Scientist: A phenylalanine sits just ahead of the run of glycines that ends our target, the sulfur carrier protein ThiS from Veillonella.

The target sequence is MEIIVNGESKLVVSNQLSVILDALGYTGKRFVVELNGVIISKETYTTTVLTAADRLEIVSFVGGG

The starting nanobody is DVQLVESGGGLVQPGGSLRLSCAASESNFSLYMMAWYRQGPGEQRELVAVIFASRYEVYADSVKGRFTISRDNAKNMVYLLMSNLRPEDTAVYYCNRNPNGPWGQGTQVTVSS

This is the structural model for those sequences.
Amino acid sequence: MEIIVNGESKLVVSNQLSVILDALGYTGKRFVVELNGVIISKETYTTTVLTAADRLEIVSFVGGG
Amino acid sequence: DVQLVESGGGLVQPGGSLRLSCAASESNFSLYMMAWYRQGPGEQRELVAVIFASRYEVYADSVKGRFTISRDNAKNMVYLLMSNLRPEDTAVYYCNRNPNGPWGQGTQVTVSS
Repeated sequence: MEIIVNGESKLVVSNQLSVILDALGYTGKRFVVELNGVIISKETYTTTVLTAADRLEIVSFVGGG
Repeated sequence: DVQLVESGGGLVQPGGSLRLSCAASESNFSLYMMAWYRQGPGEQRELVAVIFASRYEVYADSVKGRFTISRDNAKNMVYLLMSNLRPEDTAVYYCNRNPNGPWGQGTQVTVSS
């Protein structure tokens, strides 16, 4: 499915946020995730499900890009 | 289609303060995060501060406690209040909503005694 990550369309093979974050390289680092204008806590990454055209805004400082 | 105009830069003494402004010409401004970046001479552009649509704020370690990002969604404006400025803060400062999108001309901040 296609979602928008930091203003760019990305094709993802999972709808689970935790899997998507791993695929995008956000592992083992401090980062902040906002889904459709709502900050998502780390504790809910595995239970958060995305749908097509959802907006992810992700930021990580130093080495995260 | 997105235009970003940075302003408010200048020459300031160490320990001084400046407030940068970013005007965005886009009606969907409130839906996206906004960020300030900076690029010093011969350096890569680095992320300084982010303010999310939810108003959550994130800062680079080098500026925590000294810089404050804010936004005015009614005016499509983002601000960076810089306090206790140091020579290493000298850079061209840019605002952007999309790190891969087009960049404005930036605004020069020079901290020198």

Numbering runs sequentially along each chain, with no antibody scheme. How do the two meet?

Colleague: That phenylalanine, the target's Phe61, rests against the binder's Leu47, Val58 and Ala60. The binder's CDR2 covers strands carrying the target's Val32, Glu34, Glu57 and Val59. All structures and outcomes here are computed, and none is confirmed by experiment.

Scientist: The binder's Ser54 hydrogen-bonds to the target's Glu34 through both backbone and side chain. If the S54N variant were built, would it beat the starting design?

Colleague: Probably not; it is predicted to fall far short. No reliable pose emerges, so I can only infer that the longer amide fits poorly where a small hydroxyl sat.

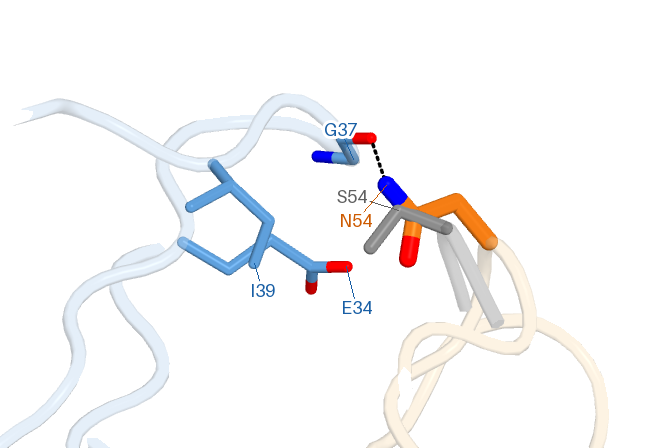
S54N beside the target's Glu34, Gly37 and Ile39, with the old side chain gray, the new one orange and target residues blue. In every panel, a dashed line is a polar contact in that particular model; some don't hold up in repeat predictions, and the text doesn't count them.

Scientist: The binder's Phe52 lies against the target's Val32, Glu34, Ile39, Glu57 and Val59, while its Tyr59 grazes the target's Phe61. Is F52I/Y59T predicted to bind less well?

Colleague: Yes, much weaker binding is predicted, and the complex can't be placed with confidence. Losing the broad ring is a plausible cause, but the two swaps can't be separated.

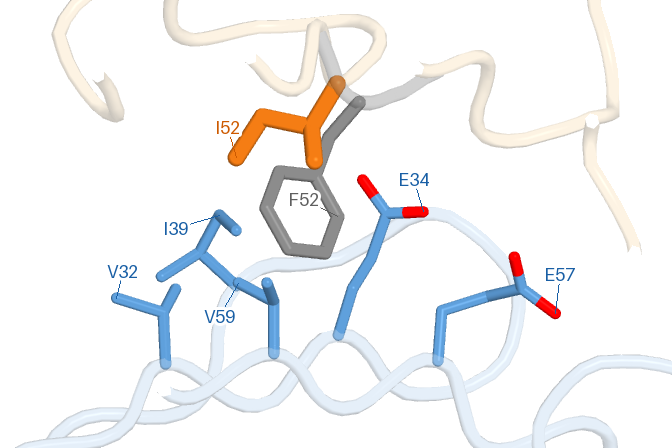
F52I laid onto the earlier pose, among the target's Val32, Glu34, Ile39, Glu57 and Val59.

Scientist: Should S54T be avoided? It keeps a hydroxyl where the binder's serine bonds to the target's Glu34.

Colleague: Yes, predicted binding drops, and the pose is uncertain. Even an added methyl may crowd this turn.

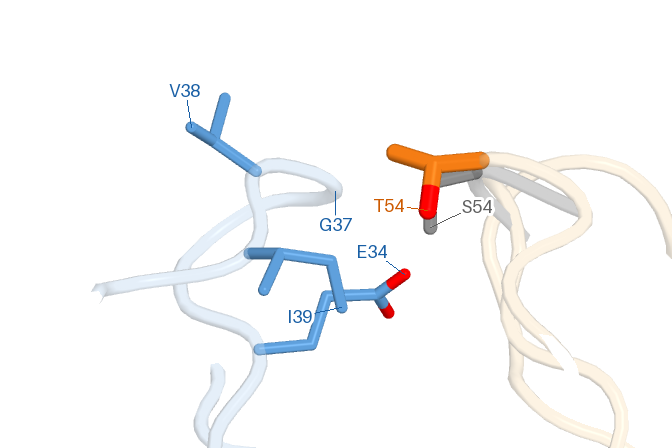
S54T near the target's Glu34, Gly37, Val38 and Ile39.

Scientist: The binder's Leu31 only brushes the target's Arg55, as its Asn98 does the target's Asn6. Would L31R/N98H beat the starting design?

Colleague: Probably not; they are predicted to be about even. The new arginine sits near the like charge of Arg55, and the histidine skims the target's Ile58 and Val59. The binder's Pro99 gains contact with Asn6, while its Met33 loses a backbone hydrogen bond to the target's Glu57. Small gains and losses may cancel.

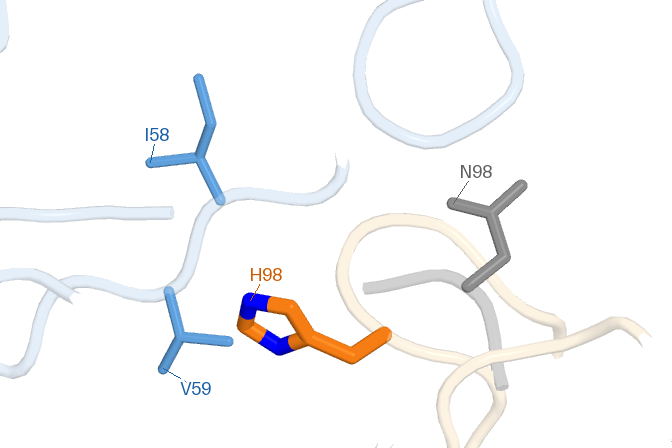
N98H near the target's Ile58 and Val59, with the old binder laid onto the new pose.

Scientist: Would you expect L31I alone, at that light contact with the target's Arg55, to bind less well?

Colleague: No, comparable binding is expected. Isoleucine settles against Arg55, but the closer contact apparently adds little.

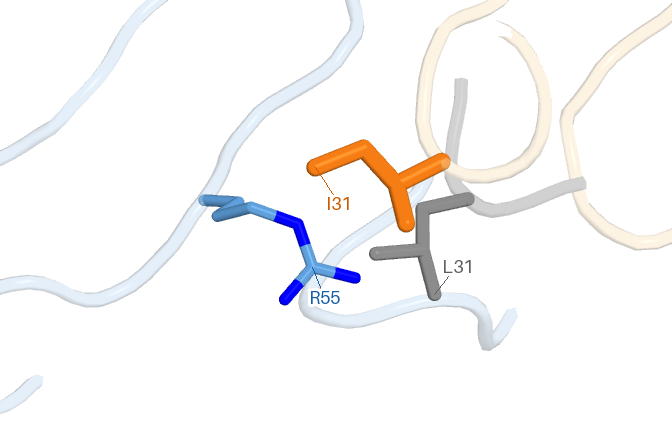
L31I beside the target's Arg55.

Scientist: The binder's Phe52 spans the strands, and its Ala53 makes a backbone hydrogen bond to the target's Glu34. Should we avoid F52T/A53W?

Colleague: Yes, modelled binding falls, with no dependable pose. Threonine may leave the patch uncovered, or tryptophan may overfill the turn, or both.

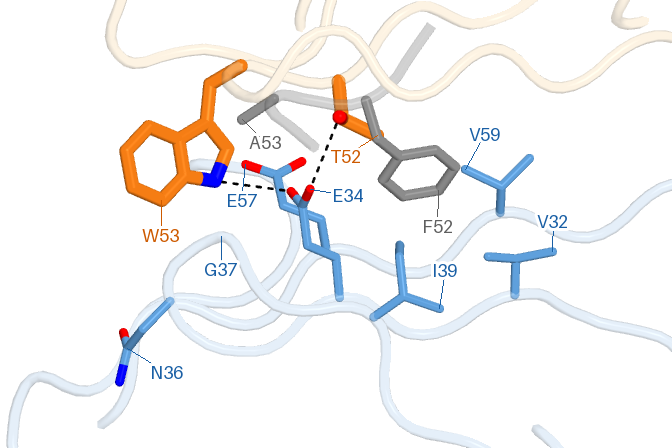
F52T/A53W with the target's Val32, Glu34, Ile39, Glu57 and Val59.

Scientist: The binder's Tyr32, in CDR1, makes only glancing contact with the target's Arg55 and Glu57. Supposing Y32R were made, would it outdo the starting design?

Colleague: Most likely yes, by a large predicted margin, and it becomes the current lead. The arginine forms a salt bridge with Glu57 and hydrogen-bonds to the backbone of the target's Asn6, lying against both. Those gains seem to outweigh having the positive Arg55 nearby.

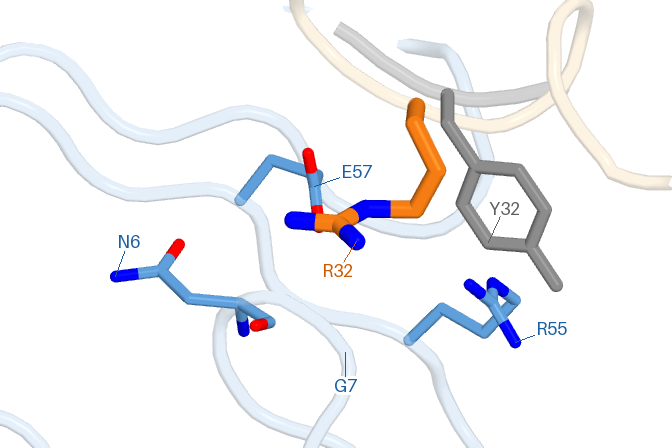
Y32R among the target's Asn6, Gly7, Arg55 and Glu57.

Scientist: In the current lead, the binder's Asn98 hydrogen-bonds to the backbone of the target's Asn6. Is N98H expected to bind less well?

Colleague: Yes, weaker binding is predicted. Histidine gives up that bond and leans on the target's Val59, which seems a poor trade in this setting.

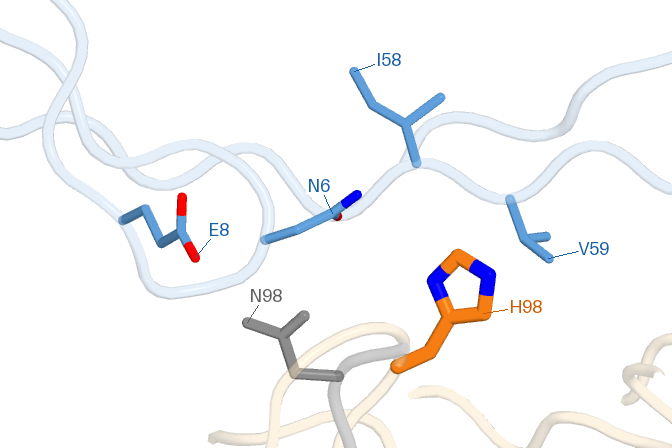
N98H with the target's Asn6, Glu8, Ile58 and Val59.

Scientist: Should F52R be avoided? It replaces the binder's ring over the target's Val32, Ile39 and Val59, between Glu34 and Glu57.

Colleague: Yes, predicted binding drops sharply, and no convincing pose is found. Despite the flanking acids, the patch probably needs a flat hydrophobic cover, which would fit the isoleucine and threonine variants too.

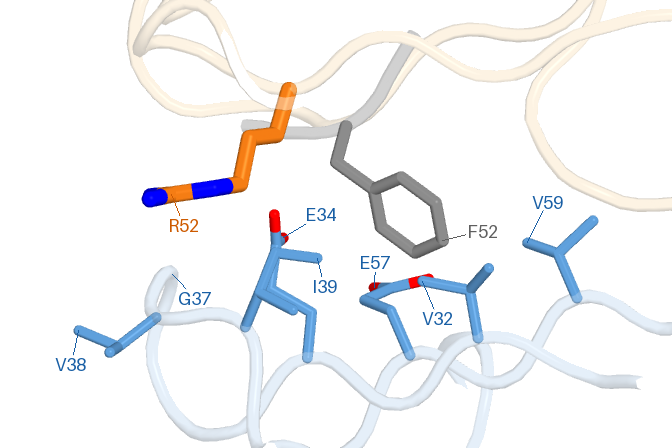
F52R among the target's Val32, Glu34, Ile39, Glu57 and Val59.

Scientist: The binder's Met33 has a backbone hydrogen bond to the target's Glu57 and rests on Ile58 and Val59. Would an M33K variant beat the current lead?

Colleague: Most likely, yes; it is predicted to bind better and is carried forward. Lysine keeps those contacts, adding a salt bridge with Glu57 and a hydrogen bond to the target's Asn6. Its hydrocarbon stem can presumably stand in for methionine while its charged tip finds polar partners.

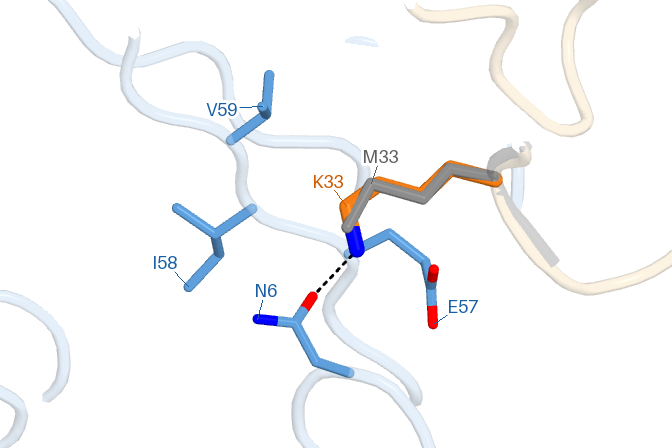
M33K with the target's Asn6, Glu57, Ile58 and Val59.

Scientist: In CDR3, the binder's Asn98 still bonds to the target's Asn6 backbone, and its Pro99 has no lasting contact. Would you expect N98H/P99K to bind less well?

Colleague: No, better binding is expected, and both swaps join the current lead. His98 lies against Asn6. Lys99 reaches the target's tail, hydrogen-bonding to the Gly63 backbone and touching Gly65, which the binder's Leu47 now meets too. Since N98H alone lost ground earlier, I suspect the lysine, but P99K has no variant of its own.

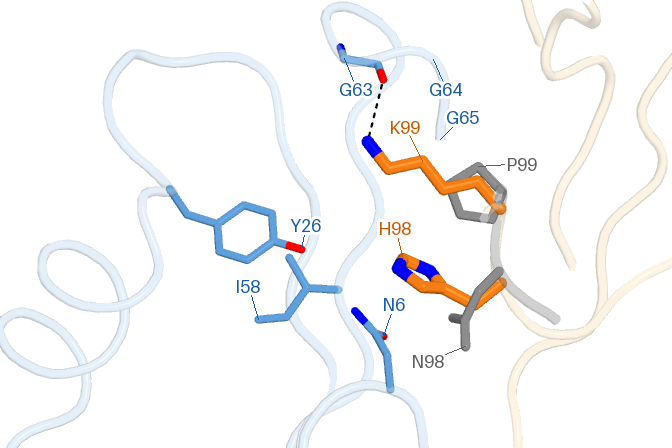
N98H/P99K with the target's Asn6, Ile58 and Gly63 to Gly65.

Scientist: The binder's Leu31 now rests on the target's Arg55. Should L31I be avoided in this background?

Colleague: Not necessarily; it's predicted to be neutral, so leucine stays. Isoleucine keeps the contact. The binder's Lys33 loses its salt bridge to the target's Glu57, and the contacts don't explain why that costs nothing apparent.

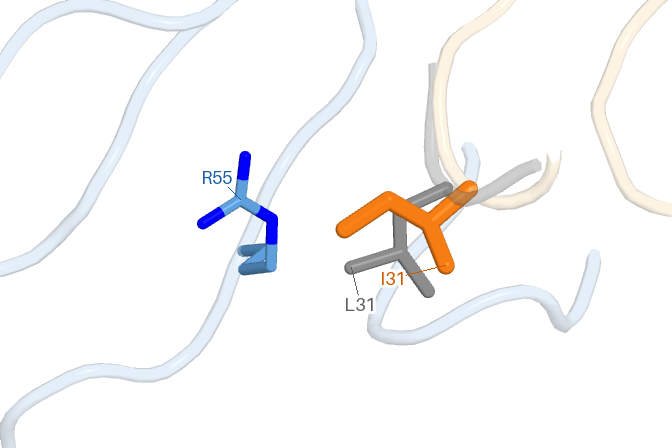
L31I against the target's Arg55.

Scientist: The binder's Arg32 holds the target's Glu57 by a salt bridge and the Asn6 backbone by a hydrogen bond. If R32H were built, would it beat the current lead?

Colleague: Probably not; computed binding is far weaker. Histidine only grazes the target's Gly7, Arg55 and Glu57. The binder's Lys33 also loses touch with the target's Ile58, and its Lys99 with Gly65. Like the original tyrosine, histidine seems to lack the needed combination of reach and charge.

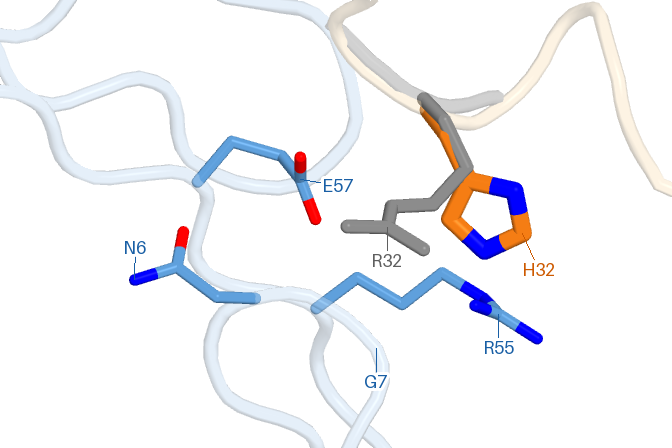
R32H near the target's Asn6, Gly7, Arg55 and Glu57.

Scientist: L31V shortens the binder's leucine lying on the target's Arg55. Is that variant predicted to bind less well?

Colleague: No, comparable binding is predicted, and the current lead stands. Valine still reaches Arg55, suggesting a tolerant spot at the interface's edge.

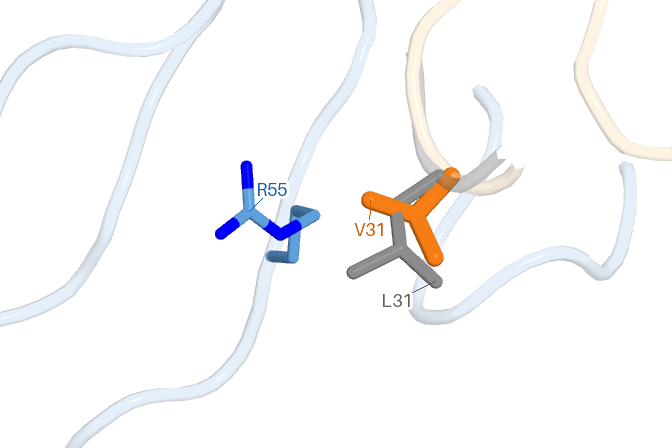
L31V next to the target's Arg55.

Scientist: The binder's Ser54 has its hydrogen bonds to the target's Glu34, and its Val58 sits on the target's Phe61. Should S54T/V58N be avoided?

Colleague: Yes, predicted binding drops steeply. Thr54 still bonds to Glu34 and touches the target's Gly37, but the backbone bond is gone. Asn58 stays on Phe61, joined by the binder's Val50, while the binder's Lys99 loses its bond to the target's Gly63. Threonine was unfavorable alone, and a polar amide may suit the ring poorly, though its share is unknown.

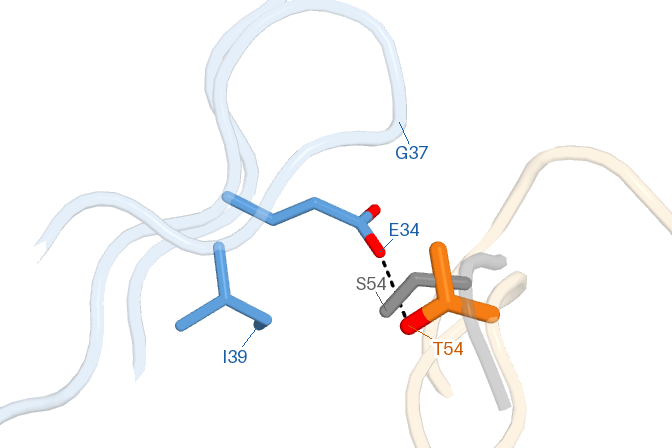
S54T with the target's Glu34, Gly37 and Ile39.

Scientist: The binder's Lys99 engages the target's Gly63 and Gly65. Would a K99E variant outperform the current lead?

Colleague: Probably not; it is predicted to fall short. Glutamate finds no steady partner, the binder's Leu47 loses Gly65, and its Lys64 ends up near the target's like-charged Arg30. Glutamate can't donate a side-chain hydrogen bond to a backbone carbonyl, and the chain's terminal carboxylate may repel it. That supports a role for lysine in the earlier double swap.

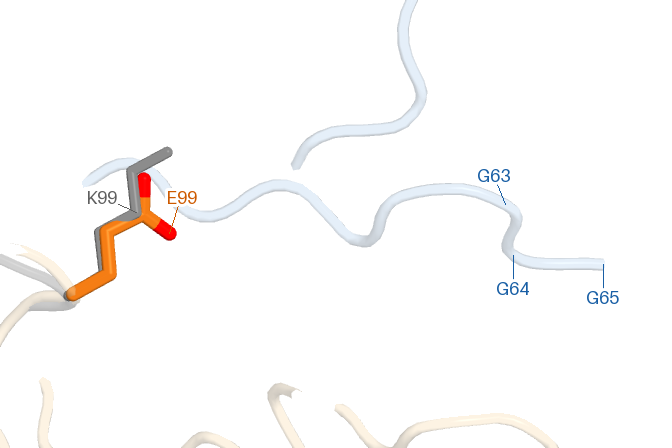
K99E near the target's Gly63, Gly64 and Gly65.

Scientist: The binder's Lys33 bonds to the target's Asn6, pairs with Glu57, and lies along Ile58 and Val59. Would you expect K33H to bind less well?

Colleague: Yes, far weaker binding is expected. Histidine hydrogen-bonds to Glu57 and touches Val59, but loses the salt bridge, Asn6 and Ile58. The binder's Val50 gains the target's Phe61, yet its Leu47, His98 and Lys99 lose links to the target's Gly65, Asn6 and Gly63, respectively. A short, mostly uncharged ring may change how the whole binder sits.

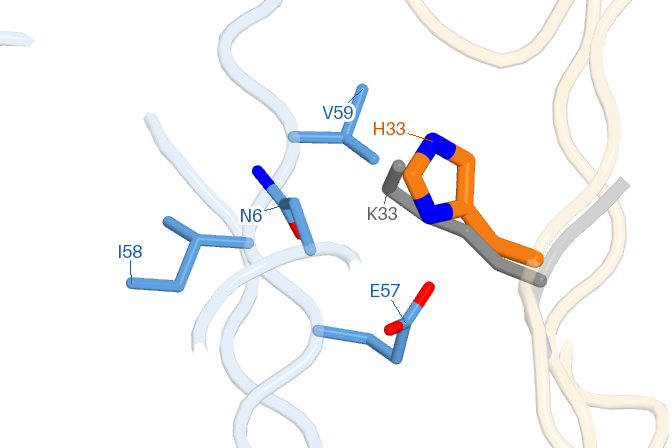
K33H with the target's Asn6, Glu57, Ile58 and Val59.

Scientist: Which design comes out best overall?

Colleague: The one carrying Y32R/M33K/N98H/P99K. It is predicted to bind far better than the start, with a confidently modelled interface.

Its sequence is DVQLVESGGGLVQPGGSLRLSCAASESNFSLRKMAWYRQGPGEQRELVAVIFASRYEVYADSVKGRFTISRDNAKNMVYLLMSNLRPEDTAVYYCNRHKNGPWGQGTQVTVSS

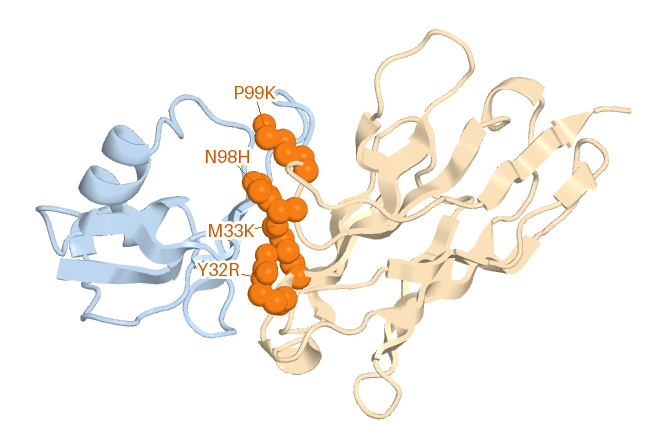
The final complex, with the target pale blue, the binder pale orange and side chains that differ from the start as orange spheres.

Scientist: So what does this target want from a binder?

Colleague: The predictions favor long, positive side chains in CDR1, Arg32 and Lys33, both reaching the target's Glu57 and Asn6. In CDR2 they favor Phe52 over the target's Val32, Ile39 and Val59, and a small Ser54 that joins the Ala53 backbone in holding the target's Glu34. The binder's Leu47, Val58 and Ala60 give the target's Phe61 nonpolar company, and its Lys99 catches the glycine tail. The binder's position 31 accepts leucine, isoleucine or valine, while His98 appears in an improved variant only alongside Lys99.

On the binder, the predictions argue against histidine at 32 or 33, giving up the ring at 52, enlarging Ser54 even to threonine, and putting an acid at 99.